Engineer: The nanobody covers a helix and the neighbouring strands of a bacterial ABM domain-containing protein, a surface that mixes hydrophobic and charged side chains.

The target is: MSKVILKGYIIASDFDLAAVKKELAIHILLTRQEEGCLVFEVSQDKKNMNRFNVYEEFTSQEAFNAHQQRLTNTEWGKISSQLKKYYKISDNN

The starting nanobody is: QVQLQESGGGLVQAGGSLRLSCAASGNSDDIYVLGWYRQAPGKEREFVAAISSEGETAYADSVKGRFTISRDNAKNTVYLQMNSLKPEDTAVYYCASFLGTYWGQGTQVTVSS

Predicted starting complex, target first:
Amino acid sequence: MSKVILKGYIIASDFDLAAVKKELAIHILLTRQEEGCLVFEVSQDKKNMNRFNVYEEFTSQEAFNAHQQRLTNTEWGKISSQLKKYYKISDNN
Amino acid sequence: QVQLQESGGGLVQAGGSLRLSCAASGNSDDIYVLGWYRQAPGKEREFVAAISSEGETAYADSVKGRFTISRDNAKNTVYLQMNSLKPEDTAVYYCASFLGTYWGQGTQVTVSS
Repeated sequence: MSKVILKGYIIASDFDLAAVKKELAIHILLTRQEEGCLVFEVSQDKKNMNRFNVYEEFTSQEAFNAHQQRLTNTEWGKISSQLKKYYKISDNN
Repeated sequence: QVQLQESGGGLVQAGGSLRLSCAASGNSDDIYVLGWYRQAPGKEREFVAAISSEGETAYADSVKGRFTISRDNAKNTVYLQMNSLKPEDTAVYYCASFLGTYWGQGTQVTVSS
């Protein structure tokens, strides 16, 4: 099975910033406990406080799909659905 | 910026206990969730436990019932009480923030049989 890599960023408004930081920290905690999550890193950009840089690695497409399904049942999933997201997904073959 | 400083590691016999501490500094939003990872030689880093500033906790299955994480928000310090230690708990334990990629320097825990 091929490793799945997601890289990109999320943009949050000033209004959303505190909620995004809180829920994102919880989301990171929960995601790192998922089977098949190898790397899940999100950090606030040092030059643009409204930008959150994302890097994720999963062992397989199945693990990545399960992760995406879990999102639909979380507070992060609700908040992030309204945010602008710019992702590139690839496999490392 | 987030700074993390671990302490409390050491050598202990199997069945024993240790308490790790992590003093954190940074903006409250940046250290909302703090926790512990560990890495044994030749193995991948693994999640141990985490706690939010509101007291929400999570544990790896391998440590549930033996390890307890707690937090003193006034001191921005997180504690990991490790009971019933086993040789397989031997590792370098790292304090970590969950928003961002900040890690402490690590503290060695060695559990002898």

How should I read the comparisons?

Analyst: All structures and outcomes here are computed predictions, not measurements. Each variant is compared with the parent, the best design so far. Changed residues belong to the binder, and their contact partners to the target. Numbering is sequential along each chain, with no antibody scheme.

Engineer: What do A50G and L99A do?

Analyst: In the parent, CDR2's A50 rests on L29, and CDR3's L99 nestles among K21, L24, V42 and F52. The variant is predicted to bind worse. The pose shifts, G50 only grazes L29, and A99 makes a backbone hydrogen bond to Q44 while binder G100 loses its own to V42. Shortening both side chains probably sacrifices hydrophobic burial.

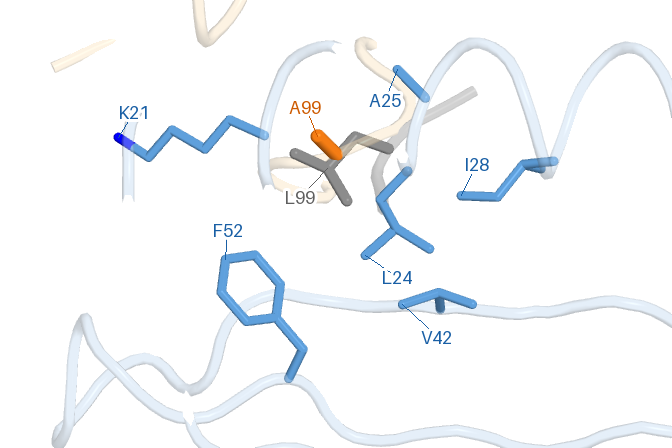
L99A near target K21, L24, V42 and F52, with the old side chain gray, the new one orange and target residues blue. The close-ups each come from a single predicted structure, whose polar contacts are dashed; some don't hold up in repeat predictions, and the text doesn't count them.

Engineer: What about Y32E, V33L, F98T and G100V?

Analyst: In CDR1, Y32 lies against K22 and I26, and V33 against A25. F98 covers I28 and L29, and G100 bonds to the V42 backbone. This set underperforms in silico. L33 reaches A25, I28 and L29, but the other new residues hardly engage and the binder shifts. Replacing both aromatics with polar residues may leave the helix poorly covered.

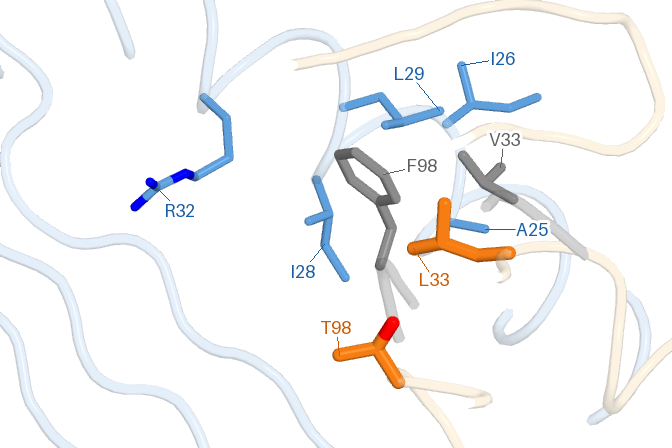
V33L and F98T beside target A25, I28 and L29.

Engineer: And S28I, D29S, E56L and F98D?

Analyst: Binder S28 has no steady partner, D29 touches K21, E56 brushes I26, and F98 covers I28 and L29. The combination is predicted to be neutral. Positions 28 and 29 make no steady contact, D98 only skims A25, and L56 settles on L29. That new hydrophobic contact may offset the lost ring.

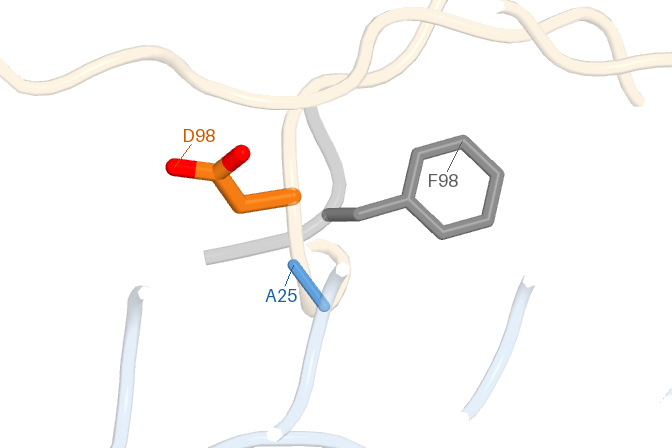
F98D near target A25, with the old binder laid onto the new pose.

Engineer: How do Y59T and F98I fare?

Analyst: Y59 starts at the edge of Q33, and F98 on I28 and L29. Predicted binding is about the same, so the starting design remains the parent. In a shifted pose, T59 makes a backbone hydrogen bond to Q33, and I98 touches A25, I28 and L29. Framework residue F47 leaves L29 and Q33, perhaps cancelling those gains.

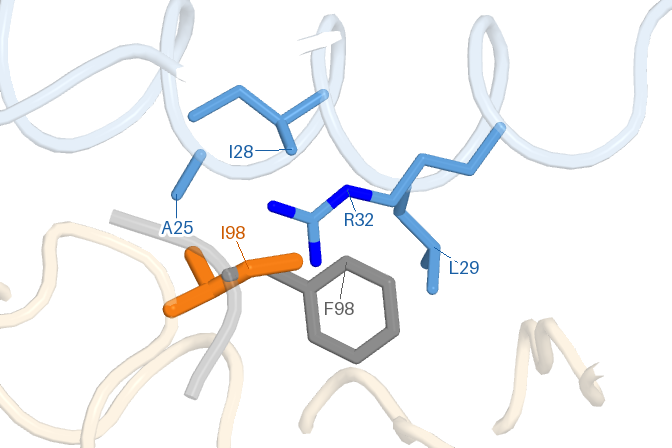
F98I against target A25, I28 and L29.

Engineer: Suppose Y59T and F98I come with Y32W and A58G?

Analyst: Besides the contacts just described for Y59 and F98, Y32 touches K22 and I26, and A58 touches L29. This variant outperforms in silico and becomes the parent, with all four changes. W32 lies against K22, G58 has little contact, and T59 and I98 repeat their interactions. Since that pair alone is neutral, the gain seems to need Y32W, A58G or both. Tryptophan's broad ring may suit lysine's hydrocarbon stem.

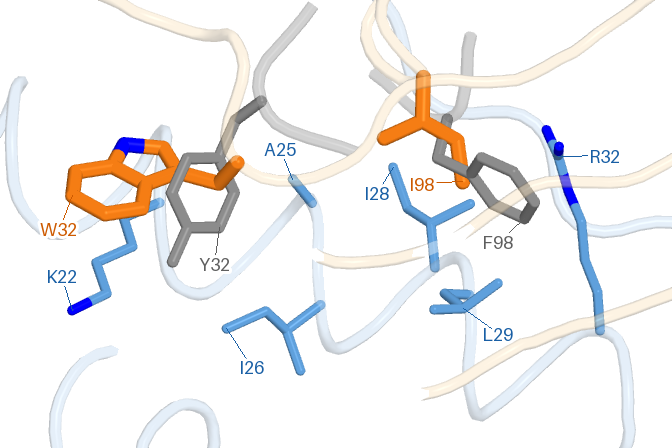
F98I and Y32W along target K22, A25, I28 and L29.

Engineer: What happens with V33P, I51L, S52Y and L99P?

Analyst: V33 now contacts A25, I26 and L29, I51 has no steady partner, and S52 grazes L29. L99 sits among K21, L24, I28, V42 and F52. The changes are predicted to be strongly deleterious, and no reliable complex emerges. Prolines restrict the backbone and could distort both contact loops.

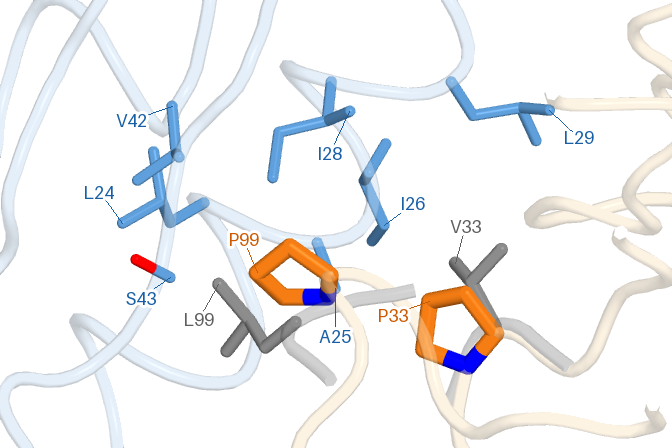
L99P and V33P laid onto the parent's pose, near target L24, A25, I26 and V42.

Engineer: What about T59I and I98F?

Analyst: T59 bonds to Q33 through backbone, and I98 covers A25, I28 and L29. The pair is predicted to be neutral and is not kept. I59 and F98 preserve those same contacts, suggesting that the bond doesn't need threonine's hydroxyl and that either hydrophobic shape fits at 98.

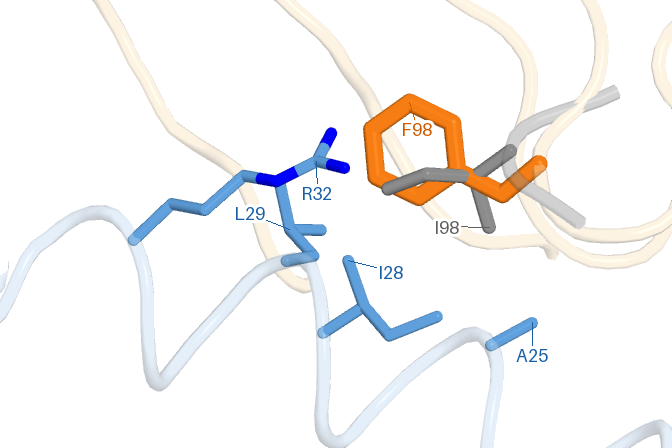
I98F beside target A25, I28 and L29.

Engineer: And D29R with L99G?

Analyst: D29 just brushes K21, while L99 fills the hydrophobic pocket between helix and strands. This is a far poorer predicted binder, with no dependable placement on the target. Glycine would leave the pocket empty, and arginine could repel K21.

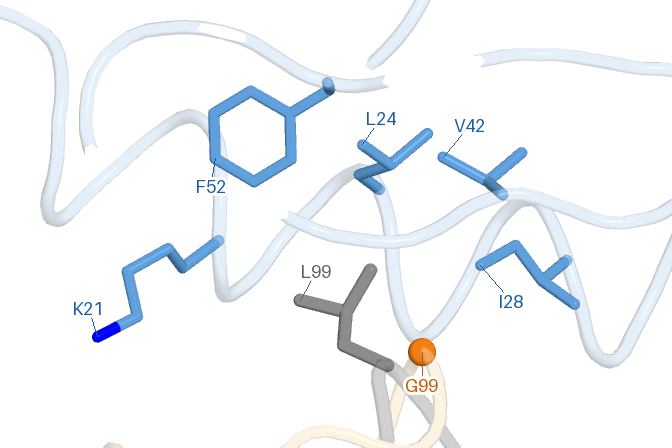
L99G laid onto the parent's pose, near target K21, L24, V42 and F52.

Engineer: How about D30W and T59A?

Analyst: D30 lies against K21, and T59 has its backbone bond to Q33. The pair is expected to reduce affinity. W30 finds no steady partner, and A59 only skims Q33. Losing a negative charge beside lysine may matter, as may losing the bond.

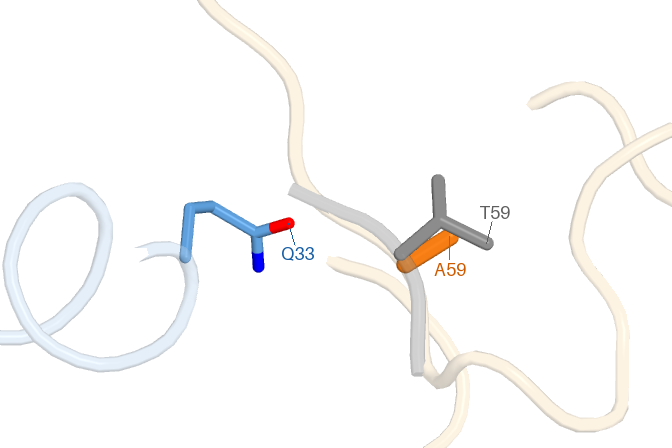
T59A next to target Q33.

Engineer: What do E56L and T101V do?

Analyst: E56 has only glancing contact with I26 and L29, as does CDR3's T101 with Q44. The variant is predicted to bind better, and both changes enter the parent. L56 rests on L29 and L30, V101 rests on Q44, and binder L99 gains a backbone bond to Q44. Leucine plausibly suits the two target leucines better than a carboxylate does, though neither change is isolated.

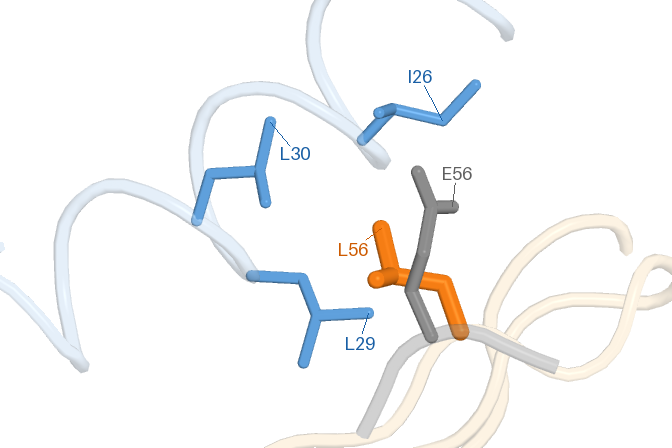
E56L beside target I26, L29 and L30.

Engineer: What about S52T and I98L?

Analyst: S52 grazes L29, and I98 covers A25, I28 and L29. These conservative changes are predicted to be strongly deleterious. Both new residues keep the same partners, so their contacts don't explain it. Framework residue Y37 does lose its hydrogen bond to R32, which may contribute.

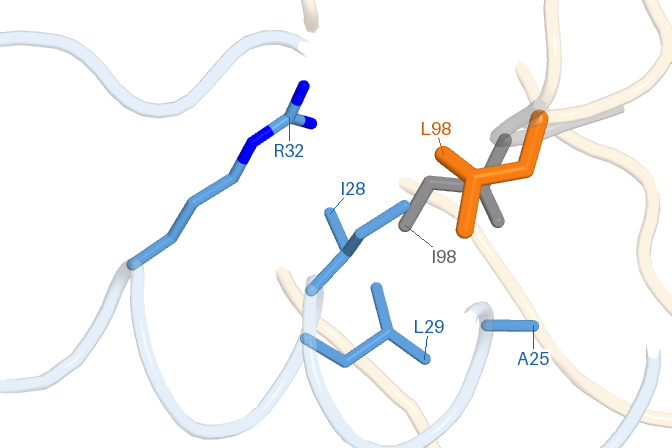
I98L among target A25, I28, L29 and R32.

Engineer: And D30L with L99V?

Analyst: D30 forms a salt bridge with K21, while L99 touches K21 and L24 and bonds to the Q44 backbone. The variant is predicted to bind far worse. The leucine at 30 has no steady partner, and V99 touches A25 and F52 without that bond. The lost charge pair and valine's shorter reach are both plausible causes.

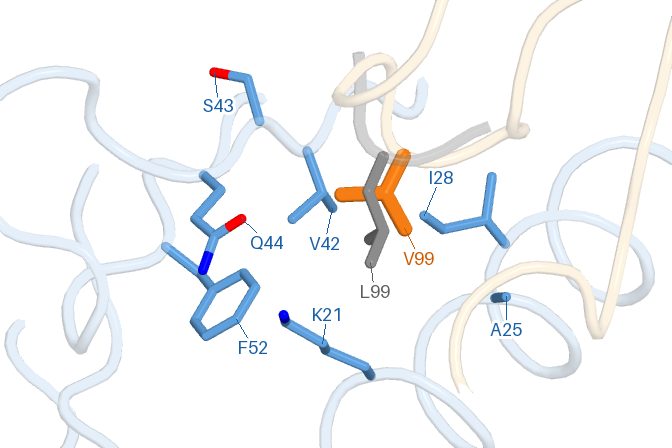
L99V near target K21, A25, Q44 and F52.

Engineer: How do D29Y, L56W, I98L and L99M fare?

Analyst: D29 touches A18 and K21, L56 touches L29 and L30, I98 covers the middle of the helix, and L99 occupies its pocket. The set underperforms badly in silico, yielding no trustworthy pose. Bulkier or reshaped side chains may disrupt the fit, but there are no contacts to show where.

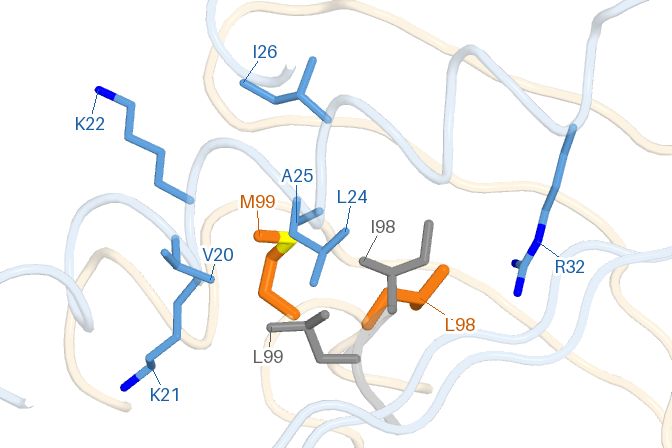
L99M and I98L laid onto the parent's pose, near target K21, L24 and A25.

Engineer: What happens with V33W and G100Q?

Analyst: V33 sits against A25 and I26, and G100 brushes K46. The pair is expected to reduce affinity sharply, and the binder has no credible placement. Tryptophan may be too large so close to the helix, and glutamine may restrict a loop that relies on glycine's flexibility.

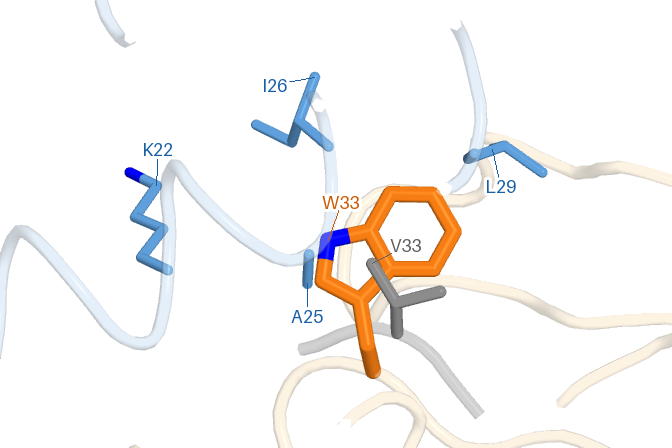
V33W laid onto the target near K22, A25, I26 and L29.

Engineer: And W32Y, G58A, I98F and G100F?

Analyst: W32 touches K22 and I26, G58 skims L29 and Q33, I98 spans A25, I28 and L29, and G100 brushes K46. The result is a much poorer predicted binder. Y32 keeps only K22 and F98 only I28, while A58 meets L29 and Q33 and F100 meets R32. Binder L99 and V101 both lose their hold on Q44, suggesting that CDR3 is displaced.

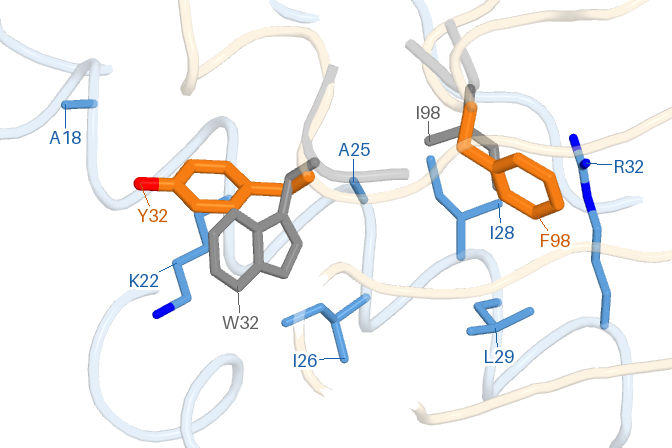
I98F and W32Y near target K22, I28 and L29.

Engineer: What about W32H and A50K?

Analyst: W32 lies on K22 and I26, and A50 is just within reach of L29. This variant is predicted to bind far worse, with no reliable docking. Histidine offers less surface, and lysine may crowd a charge against hydrophobic L29, near positive R32.

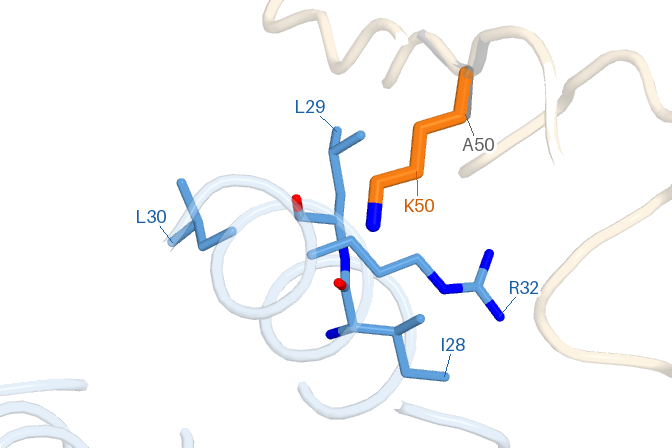
A50K laid onto the parent's pose, near target L29 and R32.

Engineer: How about V33I, L56I, T59R and L99F?

Analyst: V33 touches A25 and I26, L56 touches L29 and L30, T59 now only grazes Q33, and L99 holds its pocket. The set is predicted to be strongly deleterious. F99 contacts the pocket broadly and keeps the Q44 bond, but I33 trades I26 for L29, I56 loses L30, and R59 approaches the like-charged R32. Those changes may outweigh the extra contact, or the ring may fit with strain.

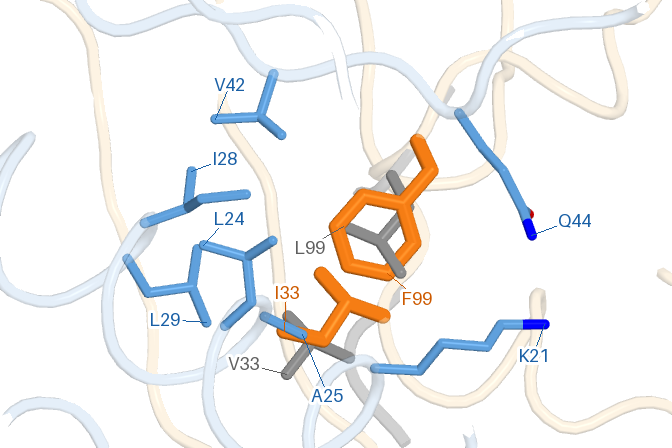
L99F and V33I near target L24, A25, L29 and V42.

Engineer: And L56K with L99I?

Analyst: L56 rests on L29 and L30, and L99 on K21 and L24, with its Q44 bond. The variant greatly underperforms in silico. K56 keeps both partners but brings charge to a hydrophobic patch. I99 touches A25 and S43 instead and lacks the bond. As with valine, branching next to the backbone may suit this pocket poorly.

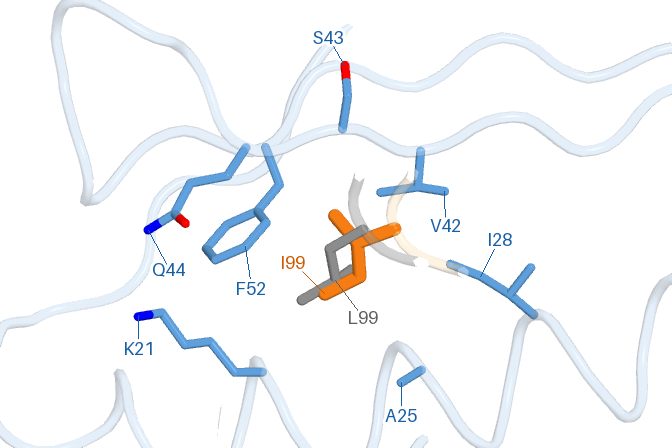
L99I near target K21, A25, S43 and Q44.

Engineer: What do S28I and D29A do?

Analyst: Binder S28 has no steady partner, and D29 touches A18 and K21. The pair is predicted to be beneficial and is kept. Neither new residue steadily contacts the target, and binder W32 loses I26, so the contacts don't explain the gain. An effect on CDR1's shape is possible.

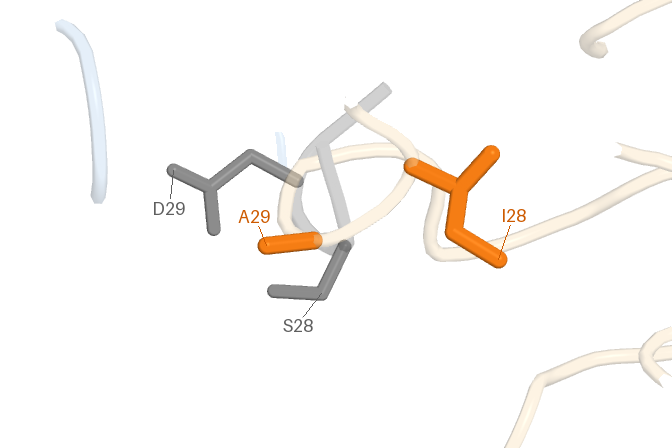
D29A and S28I, with the old binder laid onto the new pose and no target residue close enough to draw.

Engineer: Which design is best overall?

Analyst: That one, carrying S28I, D29A, Y32W, E56L, A58G, Y59T, F98I and T101V. It is predicted to bind far better than the start, with a confidently modelled interface.

Its sequence is: QVQLQESGGGLVQAGGSLRLSCAASGNIADIWVLGWYRQAPGKEREFVAAISSEGLTGTADSVKGRFTISRDNAKNTVYLQMNSLKPEDTAVYYCASILGVYWGQGTQVTVSS

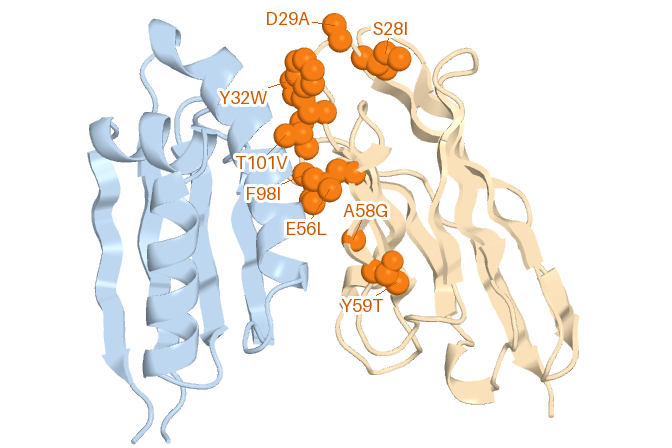
The final complex, with the target pale blue, the binder pale orange and side chains that differ from the start as orange spheres.

Engineer: So what does this target want from a binder?

Analyst: The predictions favor hydrophobic side chains fitted closely along the helix: tryptophan at binder position 32 on K22, valine at 33 on A25 and I26, leucine at 56 on L29 and L30, and isoleucine or perhaps phenylalanine at 98 on A25, I28 and L29. At 99 they favor leucine beside K21 and L24, since every variant replacing it does worse, though always alongside other changes.

Around that core, they favor binder D30 pairing with K21, Y37 bonding to R32, a backbone bond from 59 to Q33, and the L99 backbone and V101 holding Q44. With less certainty, because the changes come in groups, they favor keeping 50 and 58 small and 100 glycine, and avoiding prolines in the contact loops, bulk at 33, and positive charges near target K21, L29 or R32.